Student: The target is a pyridoxamine 5'-phosphate oxidase N-terminal domain-containing protein from Oxalobacteraceae, perhaps shown as one domain only: MDFNFPDDGRIADFETLEQLFGKPVLTARQESDRLHARFRDFVEGAPFMILATTGANGLDASAKGDAGGFVRVLDDKTLLIPERGGNGRNDSVRNIVGDPRVALTFLIPGNNDLLRVNGRAFVSVAPDLLEQFDRLPRCVIVVSVDEVFSQCSRAVEQSKLWASNC
The binder is a nanobody of 115 residues, and it starts as: QVQLQESGGGLVQPGGSLRLSCAASGSISSFLLMGWYRQPPGKQREWVATISRSGRTKYADSVKGRFAISRDNAKNTVYLQMNDLKPEDTAVYYCNALDPFLDSWGQGTQVTVSS

Structure prediction before any mutation:
């Protein structure tokens, strides 16, 4: 086996990376292309998520949360995220207007599982969307679901994320 | 551009019932949401009910238990069954549809509840 790693140790191309890890196993990454019932239950039960977006100034990863069930599952391909503003933080909606790609990570306190959703989003003030929420948002982020991943997270478990730290 | 046409409005006594229909000029199966709004005399348009593409429904508090929204994709039609009508339900009722990016409105149908 002929390994050709750079002298400075930088891995800067896929051929070199594959010498270290082998070729990717793409089918192992795809768990579902939609929100089946248990994934829907996870999303609707999660009081917290990270929303990743990209824009002209780079990547953003923003925490979003409320009392459980703040993200609405409209159907097995569609999520609704309320955006209320109020603290000057609108990087997510600005990014989405320019680039629809989003990634979501949902967390439930006490649960070592993570739910991840990749998709495409747009921002809307359509009355039908606003009325999906009891507390009306300023706008709604509408996510079309492309990929769903669920697994027990060693990172959550090993970090003791749900341990009581005050 | 999808066109929406409401029908089924009219004059009814308190406690009565009406069924509104909203016929679309094309397929409704892809619309994210369809719904009903109403504009009472001298007031702003207000939300009444919404039905999602998967059939999930949501209602304004003022109509819960009295109104039922449904959809028939084969007929490209959304219905609003209105029971136990009250004078405060008097309004022009509008059908609405969200075709992912485009919000479409009908022209409205008058409902009058009068003793």
């Amino acid at each position: 086996m002929d390994f050709n790693f750079p002298d400075d140790g930088r891995i800067a191309d896929f051929e070199t990376l594959e010498q270290l890890f082998g070729k990717p196993v793409l089918t192992a990454r795809q768990e579902s292309d939609r929100l089946h019932a248990r994934f829907r239950d996870f999303v609707e039960g999660a009081p917290f998520m990270i929303l990743a977006t990209t824009g002209a100034n780079g990547l953003d990863a923003s925490a979003k949360g409320d009392a459980g069930g703040f993200v609405r599952v409209l159907d097995d391909k569609t999520l609704l995220i309320p955006e209320r503003g109020g603290n000057g933080r609108n990087d997510s909606v600005r990014n989405i207007v320019g680039d629809p790609r989003v990634a979501l990570t949902f967390l439930i306190p006490g649960n070592n599982d993570l739910l991840r959703v990749n998709g495409r989003a747009f921002v809307s003030v359509a009355p039908d969307l606003l009325e999906q929420f009891d507390r009306l948002p300023r706008c709604v982020i509408v996510v079309s679901v492309d990929e769903v991943f669920s697994q027990c997270s060693r990172a959550v478990e090993q970090s003791k994320l749900w341990a009581s730290n005050c | 551009q999808v066109q929406l046409q409401e029908s089924g409005g009219g004059l009814v006594q308190p406690g009565g019932s009406l069924r509104l229909s909203c016929a679309a000029s094309g397929s409704i199966s892809s619309f994210l949401l369809m719904g009903w709004y109403r504009q009472p005399p001298g007031k702003q348009r207000e939300w009444v009910a919404t039905i999602s593409r998967s059939g999930r429904t949501k209602y304004a508090d003022s109509v819960k238990g009295r109104f039922a929204i449904s959809r028939d994709n084969a007929k490209n039609t959304v219905y609003l069954q209105m029971n136990d009508l009250k004078p405060e339900d008097t309004a022009v009722y509008y059908c609405n549809a969200l075709d992912p990016f485009l919000d479409s409105w009908g022209q409205g149908t008058q409902v009058t509840v009068s003793s």
Where do they meet?

Tutor: I number each chain sequentially as shown. The target's site combines a strand (R72 to D75), a neighbouring strand residue (F122), helix residues (R40, E44, P127 to L129, E131, Q132) and loop residues (A126, F133, D134). It mixes acids with greasy patches. In the binder, CDR2 supplies R53, which pairs with D75, R56 with E44, and K58 with D134. L33 in CDR1 and L98 in CDR3 cover nonpolar surface, while framework Y37 and W47 meet P127, D128 and E131. Everything here is computed: a structure prediction model's interface score, not a laboratory assay, decides whether a variant counts as better or worse.

Student: Take T50->S/S54->D in CDR2 with L98->F/P100->E in CDR3. T50 makes only slight contact with Q132, S54 hydrogen-bonds to the backbone of L74, L98 packs against A126 and L129, and P100 just reaches F122. Does this strengthen binding?

Tutor: Yes, the model predicts stronger binding, so all four changes carry forward. S50 now hydrogen-bonds to Q132, D54 forms a salt bridge with R40, F98 also reaches D128, and E100 packs on F122. Some Y37 contacts with P127 disappear. The new charge pair at R40 is a plausible reason, but the four changes are not separated.

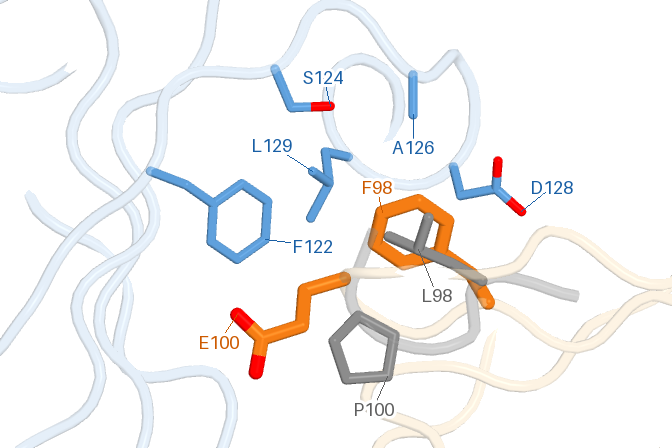
Close-up of L98->F and P100->E near target residues F122, A126, D128 and L129, with the old side chains gray, the new ones orange and the target blue. The close-ups each come from a single predicted structure, whose polar contacts are dashed; the text follows the consensus of the predictions, so the two can differ.

Student: Next, L102->R in CDR3, on the running best. L102 has no steady target contact. How does affinity change?

Tutor: Affinity is predicted to increase, and R102 is kept. It has no steady target contact either, so the contacts don't explain the gain.

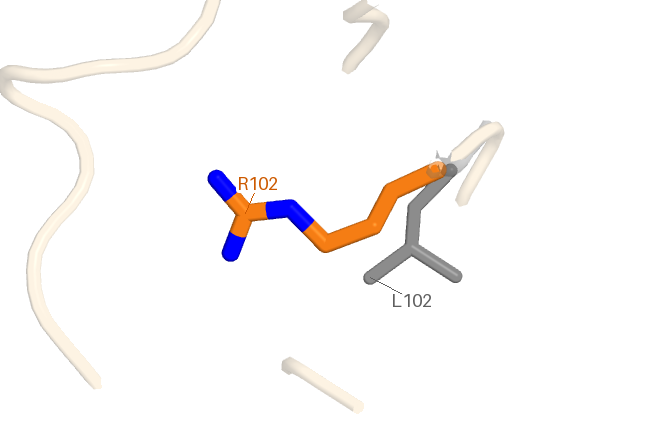
Close-up of L102->R, where no target residue is close enough to be drawn.

Student: Now L33->F in CDR1 with S52->G/D54->S in CDR2. L33 packs on L74, D128 and Q132; S52 packs on L74 and hydrogen-bonds to its backbone; D54 pairs with R40. Is this variant predicted to bind more strongly?

Tutor: No, it appears to bind much more weakly, and the running best stands. The model finds no reliable placement, so new contacts can't be read. Losing the acid opposite R40 may contribute, though three changes came together.

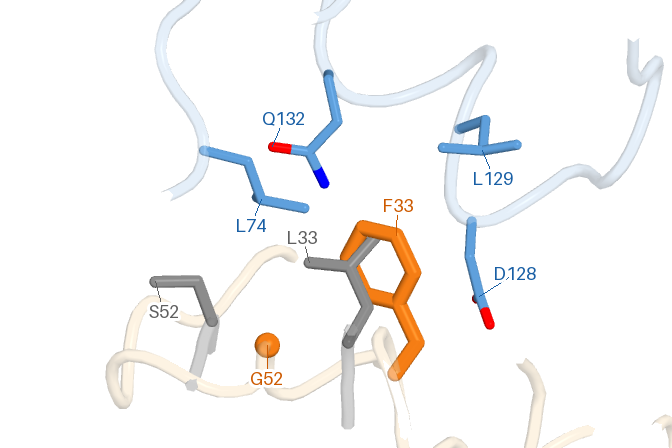
Close-up of L33->F and S52->G near target residues L74, D128, L129 and Q132.

Student: What about S52->D/D54->P in CDR2 and N96->D/F98->D in CDR3? N96 sits lightly against D128, and F98 packs on A126, D128 and L129.

Tutor: Predicted binding gets far weaker, so none is kept. The interface again has no dependable pose. Acids at 96 and 98 would face D128, itself an acid, so repulsion is a likely factor.

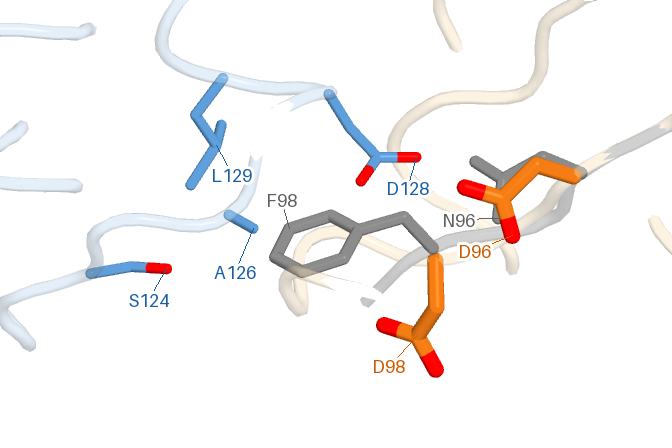
Close-up of N96->D and F98->D, laid onto the earlier design's pose, near target residues A126, D128 and L129.

Student: Evaluate S52->H/D54->K/R56->I, all in CDR2. R56 pairs with E44 and hydrogen-bonds to the backbone of V73, although R40 is also nearby.

Tutor: A large drop in affinity is predicted, and the running best is unchanged. No trustworthy contacts emerge. The charges now look mismatched: K54 would meet R40, and I56 can't pair with E44.

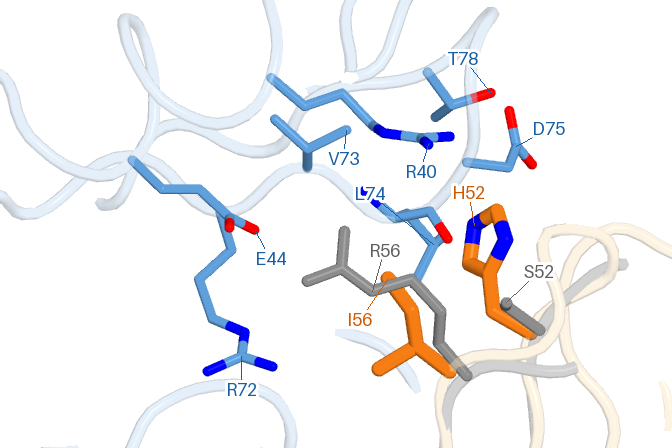
Close-up of S52->H and R56->I, laid onto the earlier design's pose, near target residues R40, E44, V73 and L74.

Student: Try L33->A in CDR1, S50->N/S52->N in CDR2 and E100->D in CDR3. The old residues touch L74, D128, Q132 and F122. Does the variant look stronger?

Tutor: No, it looks far weaker by prediction, and the four changes are dropped. With no settled pose, there are no new contacts to compare. Alanine offers less nonpolar surface than L33, which may matter, but nothing isolates it.

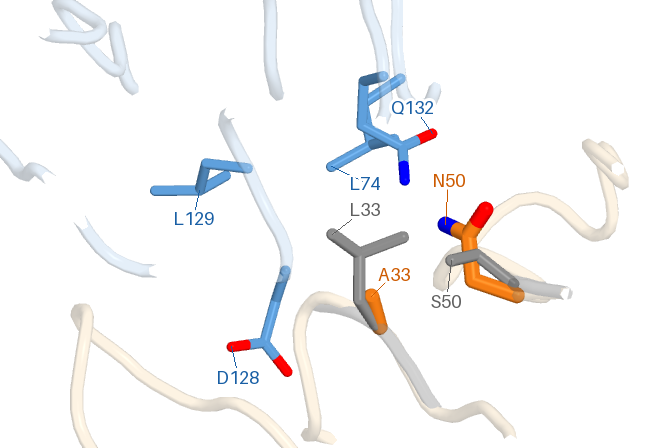
Close-up of L33->A and S50->N, laid onto the earlier design's pose, near target residues L74, D128, L129 and Q132.

Student: Consider L32->P/L33->I in CDR1, S50->A in CDR2 and D103->S in CDR3. L32 has slight contact with L74, T78, F122 and V142, S50 bonds to Q132, and D103 lies close to D128, like charge near like.

Tutor: Binding is predicted to become much weaker, so the running best remains. The model can't place this interface reliably. Removing D103's charge might have seemed helpful, but any benefit doesn't rescue the set. A50 can't make the side-chain hydrogen bond that S50 makes, one possible cost among several.

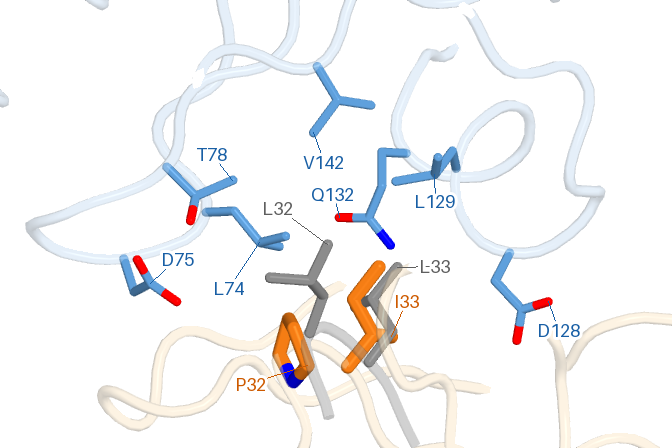
Close-up of L32->P and L33->I near target residues L74, T78, D128, Q132 and V142.

Student: How would S50->T/D54->A in CDR2 and F98->L/R102->L in CDR3 affect affinity? Three of these restore starting residues.

Tutor: Affinity is predicted to fall sharply, and nothing is adopted. No confident contacts replace the old ones. A54 can't pair with R40, which may be part of the cost, but the reversals came along with it.

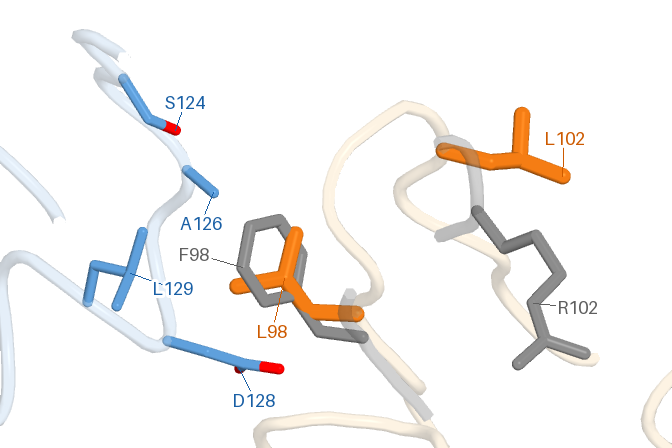
Close-up of F98->L and R102->L near target residues S124, A126, D128 and L129.

Student: Here is a single change, N96->R in CDR3, where N96 only grazes D128. Is it predicted to bind more strongly?

Tutor: No, it appears weaker, though not drastically, so N96 stays. R96 does gain a salt bridge with D128, and Y37 bonds to D128 too. But S50 loses its hydrogen bond to Q132 and F98 its packing on D128. The new charge pair may not repay those losses.

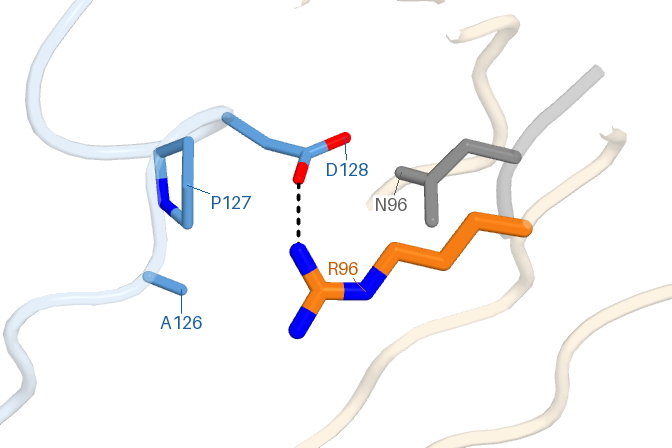
Close-up of N96->R near target residues A126, P127 and D128.

Student: Next come S52->V/R56->I/K58->T in CDR2 and E100->L in CDR3. K58 pairs with D134, bonds to the backbone of E131 and packs on Q132. Does binding improve?

Tutor: No, it is expected to be far weaker, and the changes are discarded. The pose is unreliable. Two positive side chains vanish opposite E44 and D134, a probable contributor.

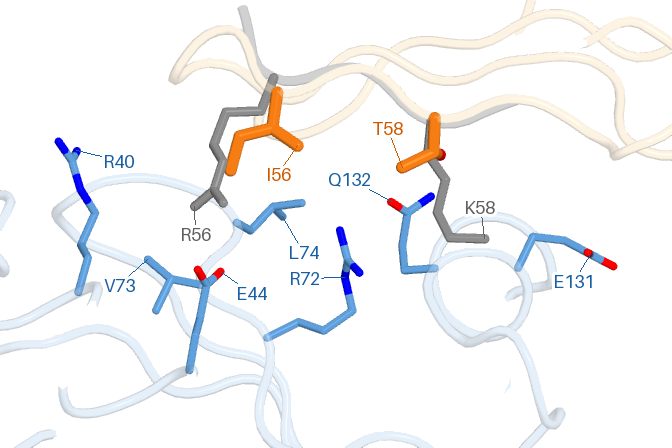
Close-up of R56->I and K58->T, laid onto the earlier design's pose, near target residues E44, V73, E131 and Q132.

Student: And S52->A/R53->K/D54->I in CDR2 with E100->P in CDR3? R53 pairs with D75 and hydrogen-bonds to T78.

Tutor: A steep loss of affinity is predicted; the running best holds. No new contacts can be trusted. K53 keeps the positive charge, but I54 gives up the negative one facing R40, which may hurt.

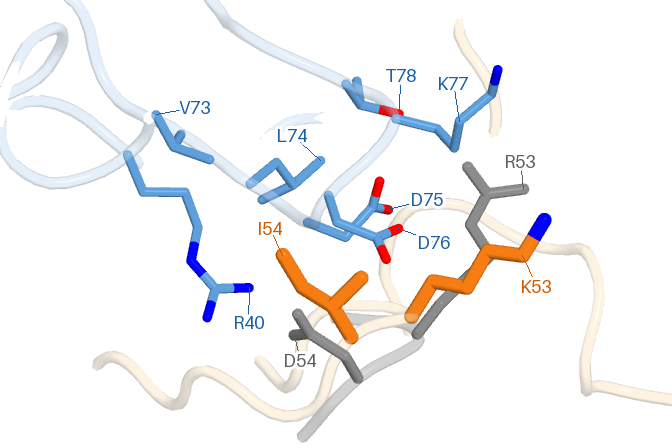
Close-up of R53->K and D54->I, laid onto the earlier design's pose, near target residues R40, L74, D75 and T78.

Student: Consider L33->D in CDR1, S50->D in CDR2 and E100->Y/D103->I in CDR3. Is this variant predicted to bind better than the running best?

Tutor: No, much worse, and it is set aside. The model offers no firm pose. D33 would put an acid where leucine packs against L74 and D128, a poor match in both polarity and charge.

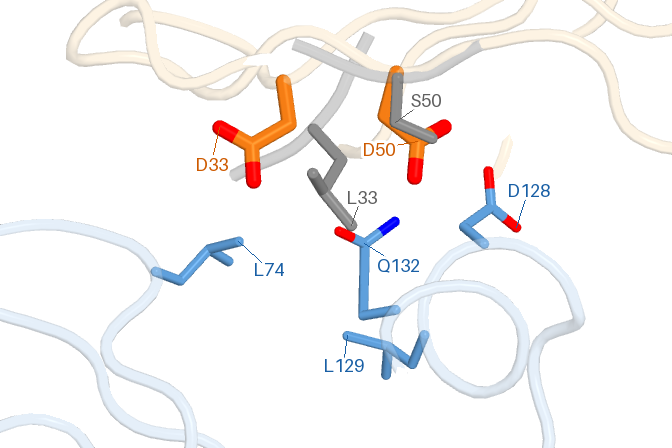
Close-up of L33->D and S50->D, laid onto the earlier design's pose, near target residues L74, D128, L129 and Q132.

Student: N96->R comes up again, now with G55->D in CDR2 and D99->S in CDR3. Neither G55 nor D99 has a steady target contact. What happens to binding?

Tutor: It is predicted to strengthen, and all three changes are kept. R96 again pairs with D128, and D54 adds a hydrogen bond to the backbone of D76. This time S50 keeps Q132 and F98 keeps D128, which may be why R96 pays off here. D55 and S99 touch nothing steadily, so their roles remain unclear.

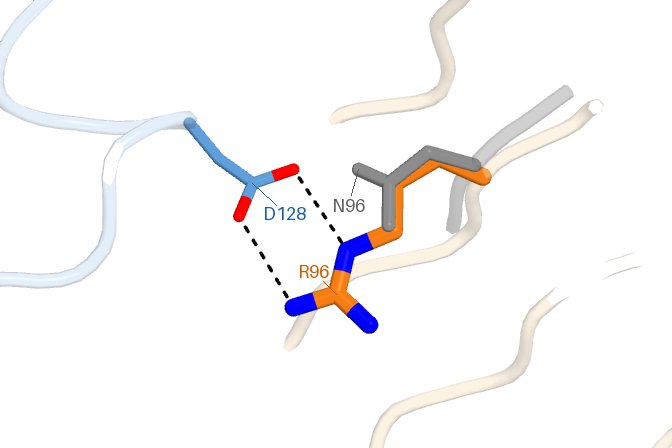
Close-up of N96->R near target residue D128.

Student: Now K58->Y alone, in CDR2. K58 pairs with D134, bonds to the backbone of E131, and packs on Q132 and F133. How does affinity respond?

Tutor: It is predicted to drop sharply, so K58 stays. Y58 packs on L74 and Q132 but loses the links to D134 and E131, and S50 loses its bond to Q132. An uncharged tyrosine can't replace lysine's salt bridge, the likeliest reason.

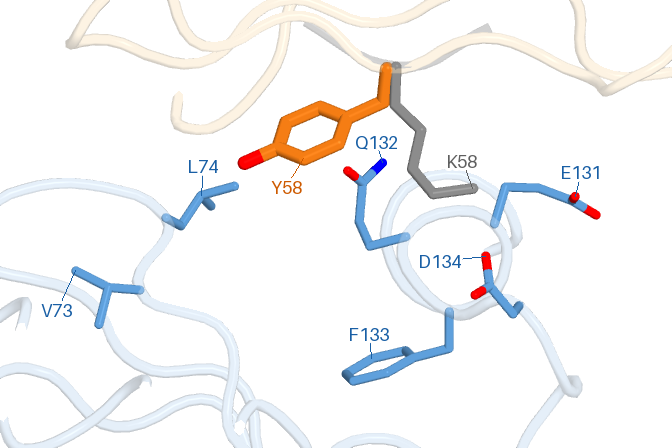
Close-up of K58->Y near target residues L74, E131, Q132, F133 and D134.

Student: What if K58->Y joins L33->I in CDR1, R56->K in CDR2 and R96->K in CDR3?

Tutor: Binding is predicted to be far weaker, and the running best stands. There is no dependable pose. K56 and K96 keep their positive charges, so the loss of K58, costly by itself, is the readiest suspect.

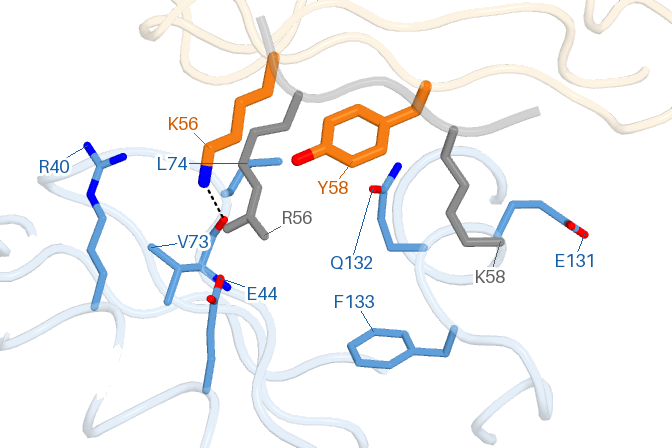
Close-up of R56->K and K58->Y near target residues E44, V73, L74, E131 and Q132.

Student: Try R53->N/D54->Y/R56->H, all in CDR2, where the old residues pair with D75, R40 and E44. Stronger or weaker?

Tutor: Much weaker, according to the model, and all three are rejected. New contacts can't be read with confidence. N53 and Y54 carry no charge to keep the pairs with D75 and R40, a reasonable explanation.

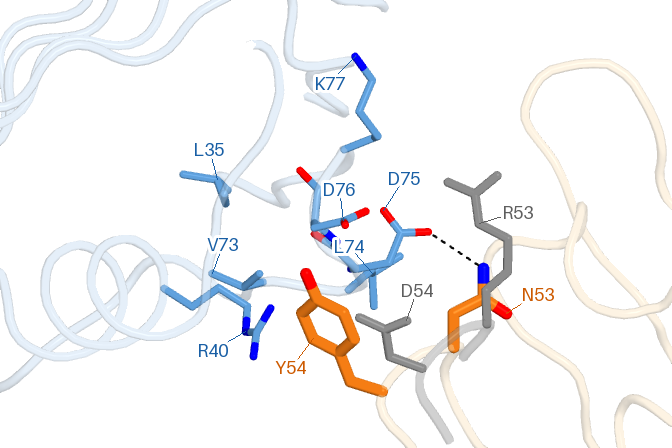
Close-up of R53->N and D54->Y near target residues R40, L74, D75 and D76.

Student: And L32->G in CDR1 with S50->W/S52->R/D54->S in CDR2? S50 bonds to Q132, and S52 sits against L74.

Tutor: Predicted affinity falls heavily, so these aren't kept. The placement is again uncertain. Tryptophan and arginine are far larger than the serines they replace, so crowding is possible.

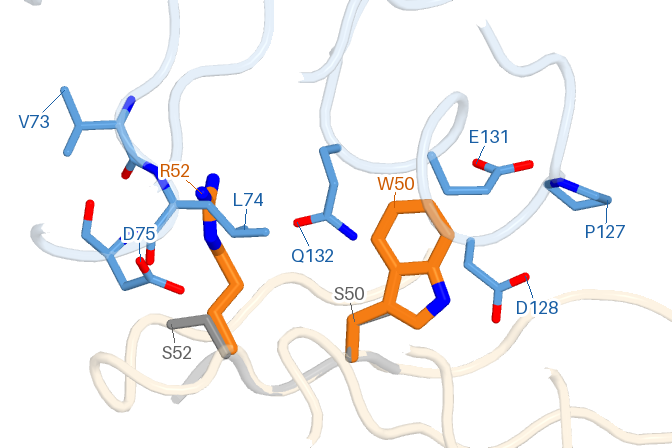
Close-up of S50->W and S52->R, laid onto the earlier design's pose, near target residues L74, D128, E131 and Q132.

Student: Which design is best overall?

Tutor: The one carrying T50->S, S54->D, G55->D, N96->R, L98->F, D99->S, P100->E and L102->R. It is predicted to bind far more strongly than the start: QVQLQESGGGLVQPGGSLRLSCAASGSISSFLLMGWYRQPPGKQREWVASISRDDRTKYADSVKGRFAISRDNAKNTVYLQMNDLKPEDTAVYYCRAFSEFRDSWGQGTQVTVSS

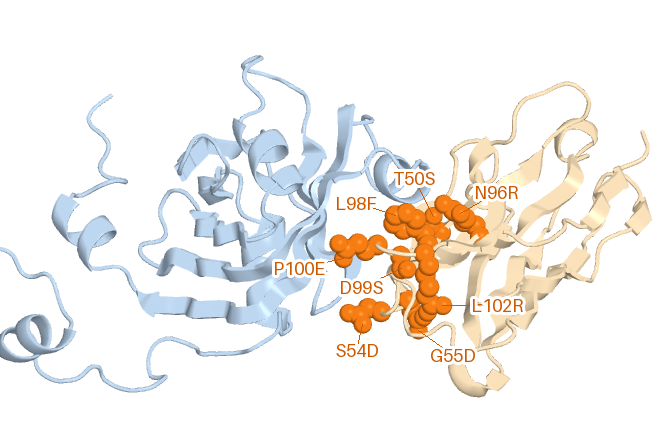
The whole final complex, with the target pale blue, the binder pale orange and the side chains that differ from the start as orange spheres.

Student: So what does this target want from a binder?

Tutor: The predictions favor matched charges around a greasy core. Lysine at 58, facing D134 and E131, has the clearest support, because replacing it alone is costly. Arginines at 53 and 56 suit D75 and E44, and an acid at 54 suits R40; replacements there fail, but always in company. Leucine at 33 and phenylalanine at 98 fill the nonpolar patches, while small serines at 50 and 52 fit beside Q132 and L74, with the same caveat. E100 covers F122, though its own share is unproven.

Arginine at 96 depends on context: it pairs with D128 both times, yet helps only alongside D55 and S99. Arginine at 102 helps alone, for reasons the contacts don't show. What to avoid is losing the charge at 58 and, more tentatively, placing acids against D128, putting a positive charge at 54, or crowding the serines.